# Side-chain replacements in a nanobody against an NleG effector

The target was an NleG family type III secretion effector from Escherichia coli, possibly a single domain of it: RSTSKTPSYTKSVSWQHHPQSQESIQDKISQCKFPVSSGNFQCPPESIQCPITLERPEEGVFVKNSDSSAVCTLFDVDALSRVVNDGSVHPLTRAPITPSMIVKPEECKYDPARGSFIIKDS

The starting binder was a nanobody (VHH): EVQLVESGGGLVQPGGSLRLSCAASGFTISDYFSSWVRQAPGKGLEWIGRIFYGGTTLYNPSLKSLVTISRDNSKNTLYLQMNSLRAEDTATYYCATIGFDDDDELKSYWGQGTTVTVSS

Here is the predicted structure of the unmutated complex.
């Protein structure tokens, strides 16, 4: 026994083009960005500067050095969007940026021995 | 050995133009995030601009209309074009790269600088 259903139909294009890898990175940036203040971390003030703008971001986001690295870097969100539009190559490591490299501030802590941020052990 | 060597500085009259070069050796310049920075006498460092791996540029807004950064990968060289120079543009000009090494340690490399004097 068949059920009646109206096909919606339609025009020639059945799917819409979208640049999925860049959208996934931008989605992670939106999910992981946060307002930066001097009290967020126990670190020297220069450690919360974006290496692209040399300023503390109003909104920042942490990006791991690579998928396998525990080291992460704070970027200004607008500056990181330029990195994504330039081809999504990490400015400091040359690694391709993947969505999993973009992490929330709660996952990171400052390591004074390294002088950099790292992913917390869990 | 990694080296950055700036050249093209000198004495120039106000309103003039100058093109500075930064020759890289020991590494491929297009593989690194590169910058031009300057320091006027008695002043702190002032960034001029950055060039990303894909060739996109970002400039200090106060200098944006006066400068152009370009890269010639076949010569492994970064350039800074400066126009409409004024006395306040007198400075030592440096190129620099910054990045993490294989041990995830942040490193920076700077040239020795080239001096530009704008005077009549």
């Amino acid at each position: 026994r068949s059920t009646s259903k109206t096909p919606s139909y339609t025009k020639s294009v059945s799917w819409q083009h979208h640049p999925q890898s860049q959208e996934s990175i931008q989605d992670k940036i939106s999910q992981c960005k946060f307002p930066v203040s001097s009290g967020n971390f126990q670190c020297p003030p220069e450690s919360i500067q974006c290496p692209i703008t040399l300023e503390r971001p109003e909104e920042g986001v942490f990006v791991k050095n690579s998928d396998s690295s525990a080291v992460c870097t704070l970027f200004d969100v607008d500056a990181l969007s330029r990195v994504v539009n330039d081809g999504s190559v990490h400015p400091l490591t040359r690694a391709p940026i993947t969505p999993s490299m973009i992490v929330k501030p709660e996952e990171c802590k400052y390591d004074p021995a390294r002088g950099s941020f790292i992913i917390k052990d869990s | 050995e990694v080296q950055l060597v700036e050249s093209g500085g000198g004495l120039v009259q106000p309103g003039g133009s100058l093109r500075l070069s930064c020759a890289a050796s020991g590494f491929t310049i297009s593989d690194y995030f590169s910058s031009w920075v300057r320091q006027a006498p008695g002043k702190g460092l002032e960034w001029i601009g950055r060039i990303f791996y894909g060739g996109t540029t970002l400039y200090n807004p106060s200098l944006k209309s006066l400068v152009t950064i370009s890269r010639d990968n076949s010569k492994n060289t970064l350039y800074l074009q400066m126009n409409s120079l004024r006395a306040e543009d007198t400075a030592t000009y440096y190129c620099a790269t910054i990045g993490f090494d294989d041990d995830d340690e942040l490193k920076s490399y700077w040239g020795q600088g080239t001096t530009v004097t704008v005077s009549s």

Residues are numbered sequentially along each chain, not by an antibody scheme. Every structure and effect described here came from a computed prediction of the interface, not from measurement.

The site comprised a target loop bearing Ile52 and Leu54, a helix bearing Arg82 and Val83, and a loop from Val89 to Arg94, along with Asn65, Ser69, Val71, Asp86 and Arg114. All three binding loops of the nanobody (CDR1 to CDR3) reached it. Each candidate was built from and compared with the baseline, the best design up to that point.

## Arginine 50 to serine

With arginine 50 changed to serine in CDR2, the nanobody was predicted to bind more tightly. Arg50 had hydrogen-bonded to the backbone of target Ile52 and rested against Leu54, whereas Ser50 only grazed Ile52. The binder's framework took over: Trp47 made that hydrogen bond and Val37 met Leu54, although binder Phe52 lost several contacts. Removing a long, charged side chain may have let the framework approach this hydrophobic loop. Ser50 was carried forward.

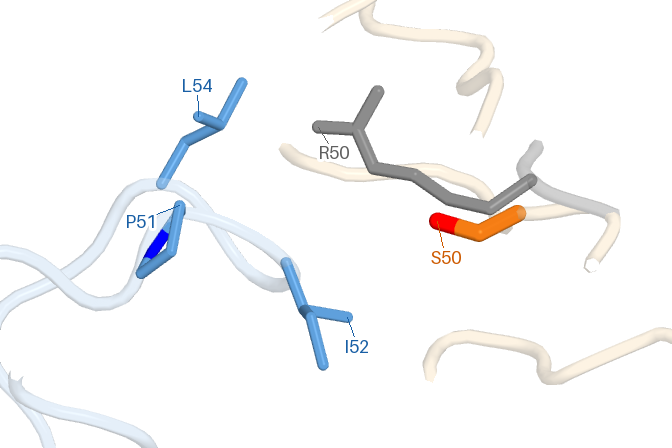
Arginine 50 to serine near target Pro51, Ile52 and Leu54, with the old side chain gray, the new one orange and target residues blue. In every panel, a dashed line is a polar contact in that particular model; a bond that most other predictions lack is treated as absent in the text.

## Glycine 99 to aspartate and phenylalanine 100 to serine

Glycine 99 to aspartate with phenylalanine 100 to serine, both in CDR3, appeared detrimental to predicted binding. Ser100 kept the backbone hydrogen bond and packing with target Leu92 but lost the ring's contacts with Asn65, Val71 and Thr93. Asp99 formed a salt bridge with target Arg94 while binder Asp31 lost its own, so the new charge probably did little to repay the lost packing. Neither replacement was kept.

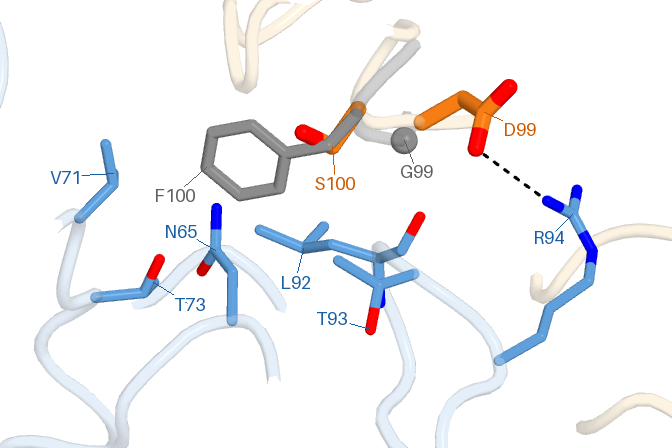
Glycine 99 to aspartate and phenylalanine 100 to serine, near target Asn65, Val71, Leu92, Thr93 and Arg94.

## Tyrosine 53 to tryptophan and phenylalanine 100 to lysine

The computed outcome of tyrosine 53 to tryptophan in CDR2 with phenylalanine 100 to lysine was a loss of binding. Trp53 added contact with target Leu92 but gave up a hydrogen bond to the Pro91 backbone. Lys100 retained only target Thr93, losing even the backbone bond to Leu92. Either replacement could have been responsible, and the baseline stood.

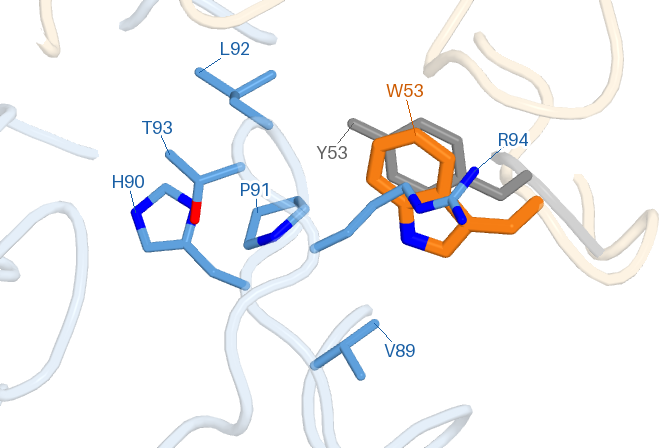
Tyrosine 53 to tryptophan beside the target loop from Val89 to Arg94.

## Glycine 99 to tyrosine

Predicted binding by the glycine 99 to tyrosine variant surpassed that of the baseline. Like glycine, Tyr99 hardly reached target Leu92, so its direct contacts did not explain the gain. Binder Tyr53, however, acquired a hydrogen bond to the backbone of target His90. Replacing flexible glycine may have favored a useful CDR3 shape, provided the side chain suited it. Tyr99 joined the baseline.

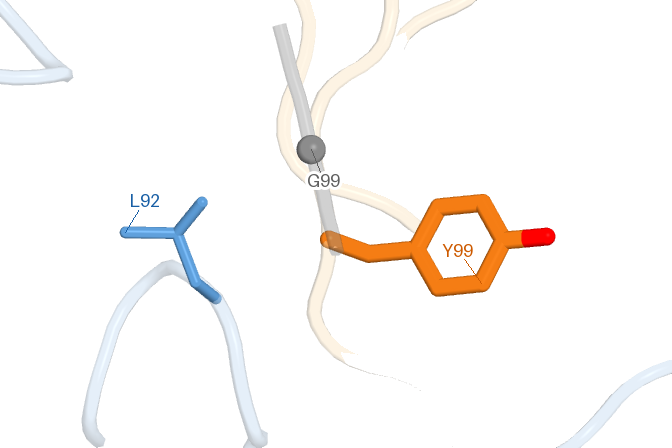
Glycine 99 to tyrosine near target Leu92.

## Glycine 26 to threonine and aspartate 104 to leucine

The modelled effect of glycine 26 to threonine with aspartate 104 to leucine was strongly unfavorable. Position 26 in CDR1 made no lasting target contact in either form. In CDR3, Asp104 had hydrogen-bonded to target Asn65, Ser69 and, through backbone, Arg114. Leucine, whose side chain cannot hydrogen-bond, only skimmed the patch, and binder Phe100 also lost its backbone bond to target Leu92. Loss of the polar anchor was the likelier cause, and both replacements were dropped.

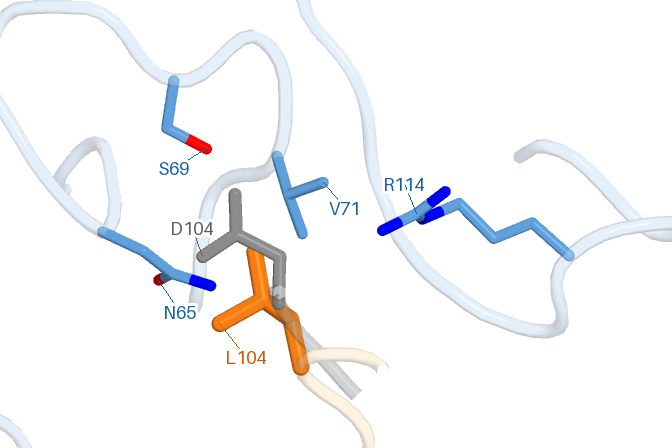
Aspartate 104 to leucine near target Asn65, Ser69, Val71 and Arg114.

## Serine 50 to tryptophan and tyrosine 99 to leucine

With serine 50 changed to tryptophan and tyrosine 99 to leucine, the nanobody was expected to bind far more loosely. Both old residues had touched the target only lightly, and the candidate could not be placed reliably enough to read new contacts. Crowding of target Ile52 by tryptophan would fit the earlier benefit of shrinking position 50, but remained a guess. The baseline was retained.

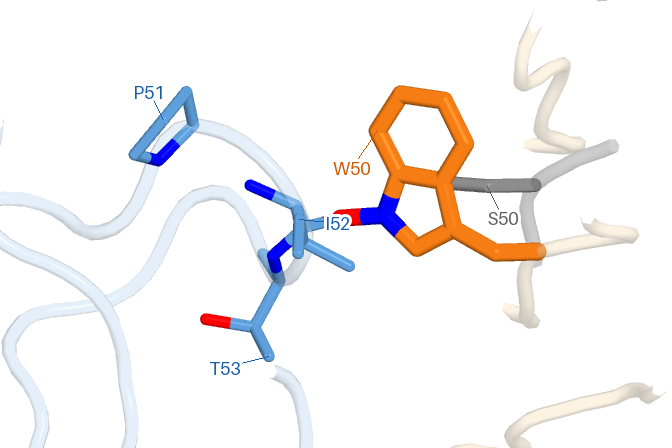
Serine 50 to tryptophan near target Pro51, Ile52 and Thr53.

## Phenylalanine 33 to methionine and phenylalanine 100 to isoleucine

Phenylalanine 33 to methionine in CDR1 with phenylalanine 100 to isoleucine appeared beneficial to modelled binding. Met33 kept target Ile52 and exchanged Pro91 for Leu92, while binder Phe52 regained contact with Ile52. Ile100 released target Val71 but preserved packing on Asn65, Leu92 and Thr93, along with the backbone bond. Nonaromatic hydrophobic side chains may have fitted these loops better than rigid rings, although neither replacement was tested alone. Both were carried forward.

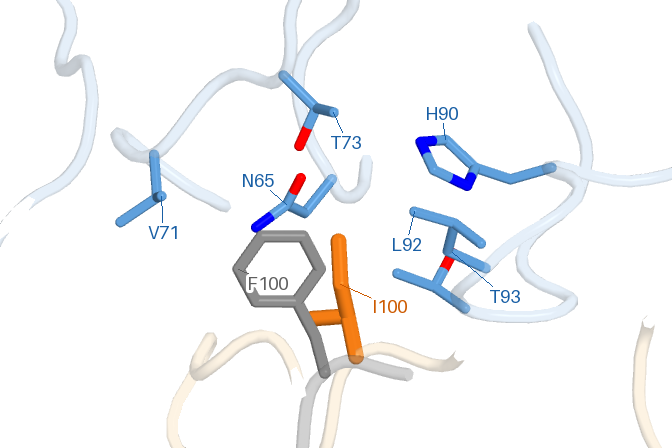
Phenylalanine 100 to isoleucine near target Asn65, Val71, Leu92 and Thr93.

## Methionine 33 to tyrosine and isoleucine 98 to valine

The predicted outcome of methionine 33 to tyrosine with isoleucine 98 to valine was a large loss of binding. Tyr33 gained a hydrogen bond to the backbone of target Ile52 but lost Leu92, which Val98 in CDR3 still touched. Binder Phe52 and Thr57 parted from target Ile52 and Arg82, respectively. A bulky, polar-tipped ring at 33 may have disturbed neighboring CDR2. The candidate was set aside.

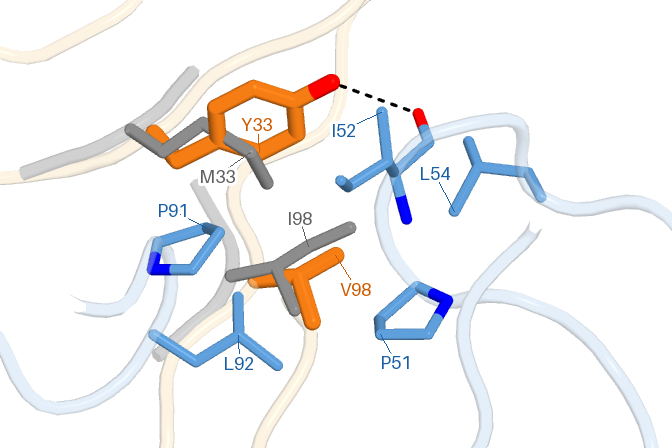
Methionine 33 to tyrosine and isoleucine 98 to valine, near target Pro51, Ile52, Pro91 and Leu92.

## Tyrosine 53 to histidine and glutamate 105 to arginine

Computed binding with tyrosine 53 to histidine and glutamate 105 to arginine resembled that of the baseline. His53 held target Pro91 and Arg94 but lost Val89 and the His90 hydrogen bond. In CDR3, where Glu105 had lacked a steady partner, Arg105 bonded to the backbone of target Arg114 while bringing two positive charges together. Gains and costs may have cancelled, and neither replacement was adopted.

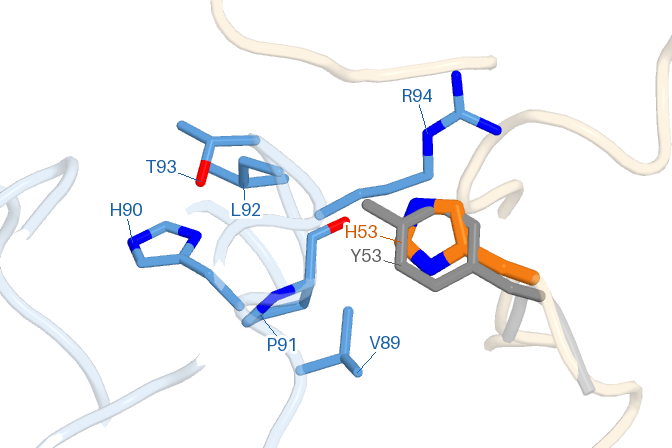
Tyrosine 53 to histidine near target Val89, His90, Pro91 and Arg94.

## Threonine 57 to valine and isoleucine 98 to valine

The predicted effect of threonine 57 to valine with isoleucine 98 to valine was essentially null. Position 57 in CDR2 lost its backbone hydrogen bond to target Arg82, while Val98 kept Leu92 and added Pro51. Tolerance of Val98 here suggested that Tyr33 had caused the earlier large loss, without proving it. The baseline stayed unchanged.

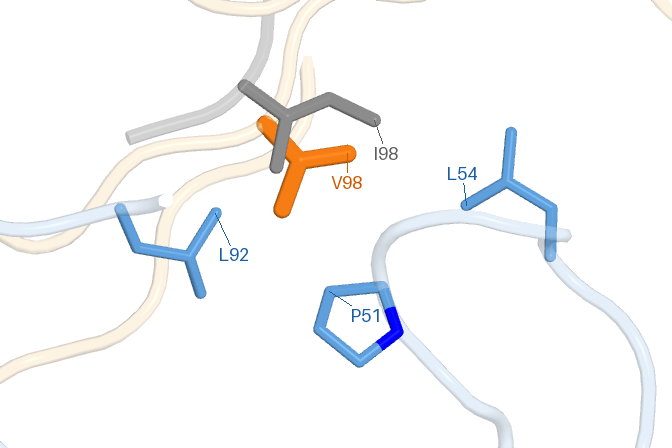
Isoleucine 98 to valine near target Pro51, Leu54 and Leu92.

## Tyrosine 53 to aspartate

With tyrosine 53 changed to aspartate, the nanobody was predicted to bind much like the baseline. Asp53 gave up the contacts with target Val89, His90 and Pro91 and formed a salt bridge with Arg94, again at the expense of binder Asp31. New hydrogen bonds from binder Ser35, Trp47 and Ser50 to target Ile52 or Glu55 may have compensated. The ring seemed dispensable, but Tyr53 remained.

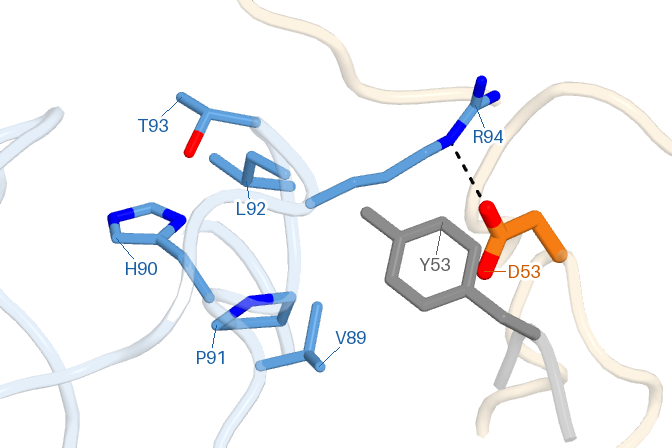
Tyrosine 53 to aspartate beside target Val89 through Arg94.

## Serine 50 to aspartate and leucine 106 to tyrosine

Serine 50 to aspartate with leucine 106 to tyrosine appeared inconsequential for computed binding. Asp50 sat more fully against target Ile52 than serine had, while Tyr106 in CDR3 loosened leucine's contact with Pro51. Binder Val37 and Phe52 also lost their hold on that loop. Position 50 thus seemed to accept a short side chain even when charged. Neither replacement was retained.

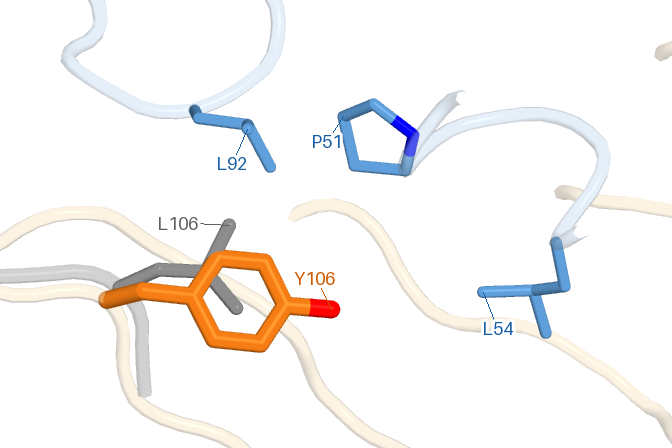
Leucine 106 to tyrosine near target Pro51, Leu54 and Leu92.

## Threonine 56 to valine

The modelled outcome of threonine 56 to valine in CDR2 was no appreciable change in binding. Exchanging a hydroxyl for a methyl removed the hydrogen bond and packing with target Asp86, leaving a faint touch on Val83. That bond was apparently worth little, as is common where water can substitute. The baseline kept Thr56.

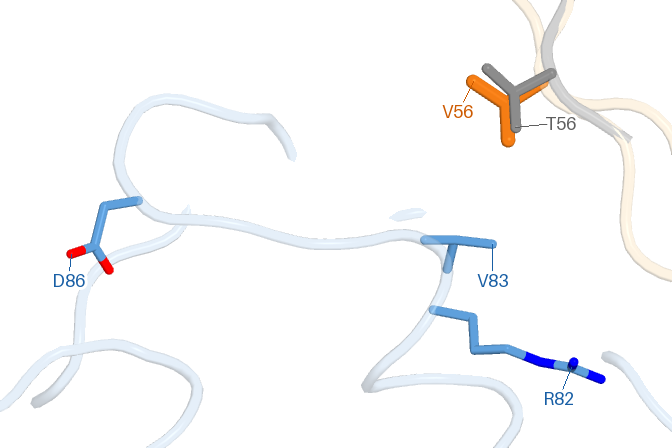
Threonine 56 to valine near target Arg82, Val83 and Asp86.

## Tyrosine 99 to glycine

Predicted binding by the tyrosine 99 to glycine variant trailed that of the baseline. Both residues merely brushed target Leu92, but binder Tyr53 traded its bond to the His90 backbone for one to Thr93. Since other candidates had lost the His90 bond without penalty, an indirect effect on CDR3 shape seemed the better explanation. Tyr99 stayed.

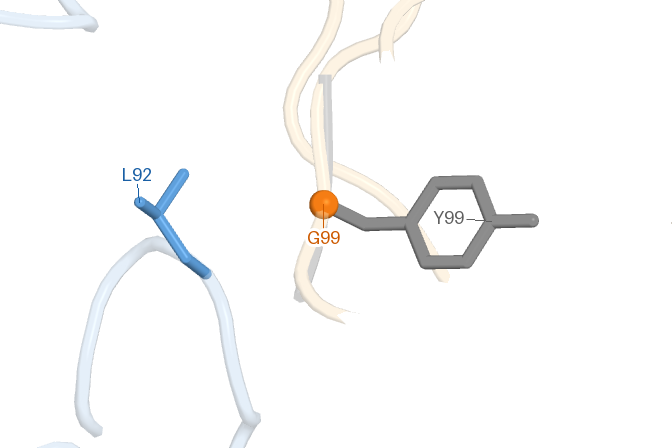
Tyrosine 99 to glycine near target Leu92.

## Isoleucine 29 to leucine and serine 34 to asparagine

The computed effect of isoleucine 29 to leucine with serine 34 to asparagine was favorable. Neither CDR1 position held the target before or after. Elsewhere, binder Ile100 reached target Thr73, while target Arg82 lost its bond with binder Thr57 and came near the like-charged Lys64. These mixed contacts did not readily explain the gain, which may have reflected repacking within the nanobody. Both replacements were kept.

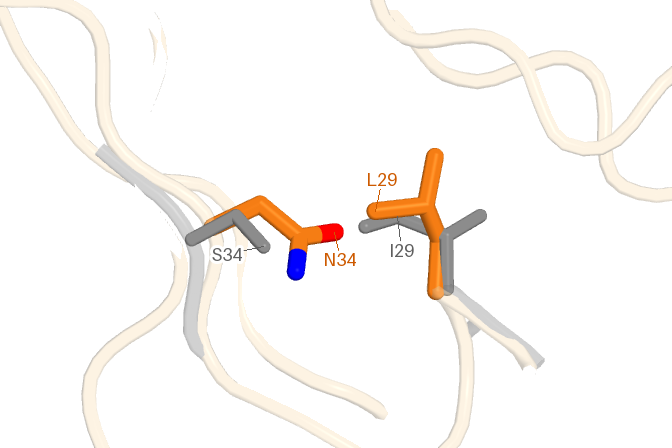
Isoleucine 29 to leucine and serine 34 to asparagine, with no target residue close enough to draw.

## Methionine 33 to phenylalanine and aspartate 103 to isoleucine

With methionine 33 changed to phenylalanine and aspartate 103 to isoleucine, the nanobody was expected to bind more loosely. Phe33 still met target Ile52 and Leu92, and Ile103 in CDR3 preserved a backbone hydrogen bond to Arg114. However, binder Ile100 lost target Thr73, and framework Trp110 lost Leu54. Either replacement might have shifted the fit, and neither was kept.

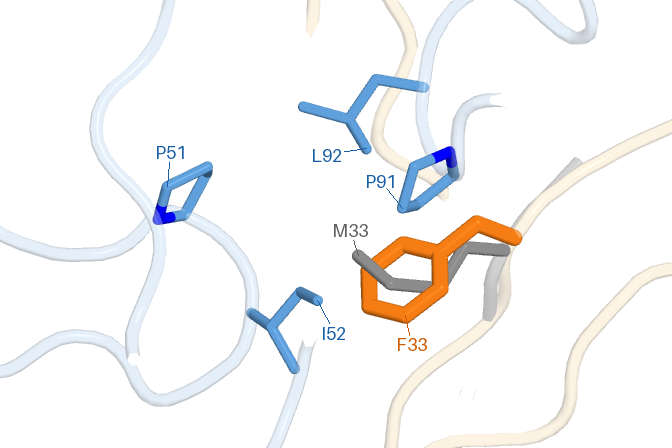
Methionine 33 to phenylalanine near target Pro51, Ile52, Pro91 and Leu92.

## The final design and what the target favored

The best design overall had this sequence: EVQLVESGGGLVQPGGSLRLSCAASGFTLSDYMNSWVRQAPGKGLEWIGSIFYGGTTLYNPSLKSLVTISRDNSKNTLYLQMNSLRAEDTATYYCATIYIDDDDELKSYWGQGTTVTVSS

It carried Leu29, Met33, Asn34, Ser50, Tyr99 and Ile100, and was predicted to bind far better than the starting nanobody.

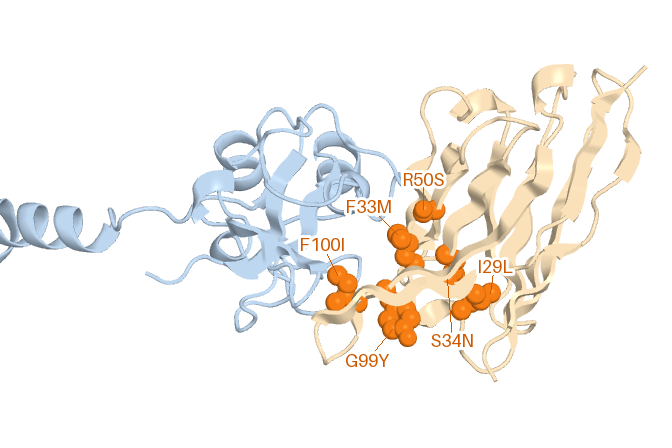
The final complex, with the target pale blue, the binder pale orange and side chains that differ from the start as orange spheres.

The predictions favored hydrophobic cover for target Ile52, Leu54 and Leu92, supplied by binder Met33, Phe52 and Ile100 and by framework Val37, Trp47 and Trp110. They also favored a short side chain at 50 and a polar anchor, Asp104, facing target Asn65 and Ser69. Binder Asp31 paired with target Arg94, and added acids at 53 or 99 merely displaced it. Tyr99 and the Leu29 and Asn34 pair helped with little or no direct contact, while positions 53 and 56 tolerated some change.

The predictions disfavored arginine at 50 and glycine at 99. On the less certain evidence of paired replacements, they also argued against tryptophan at 50, aromatic rings at 33, serine or lysine at 100, and leucine at 104.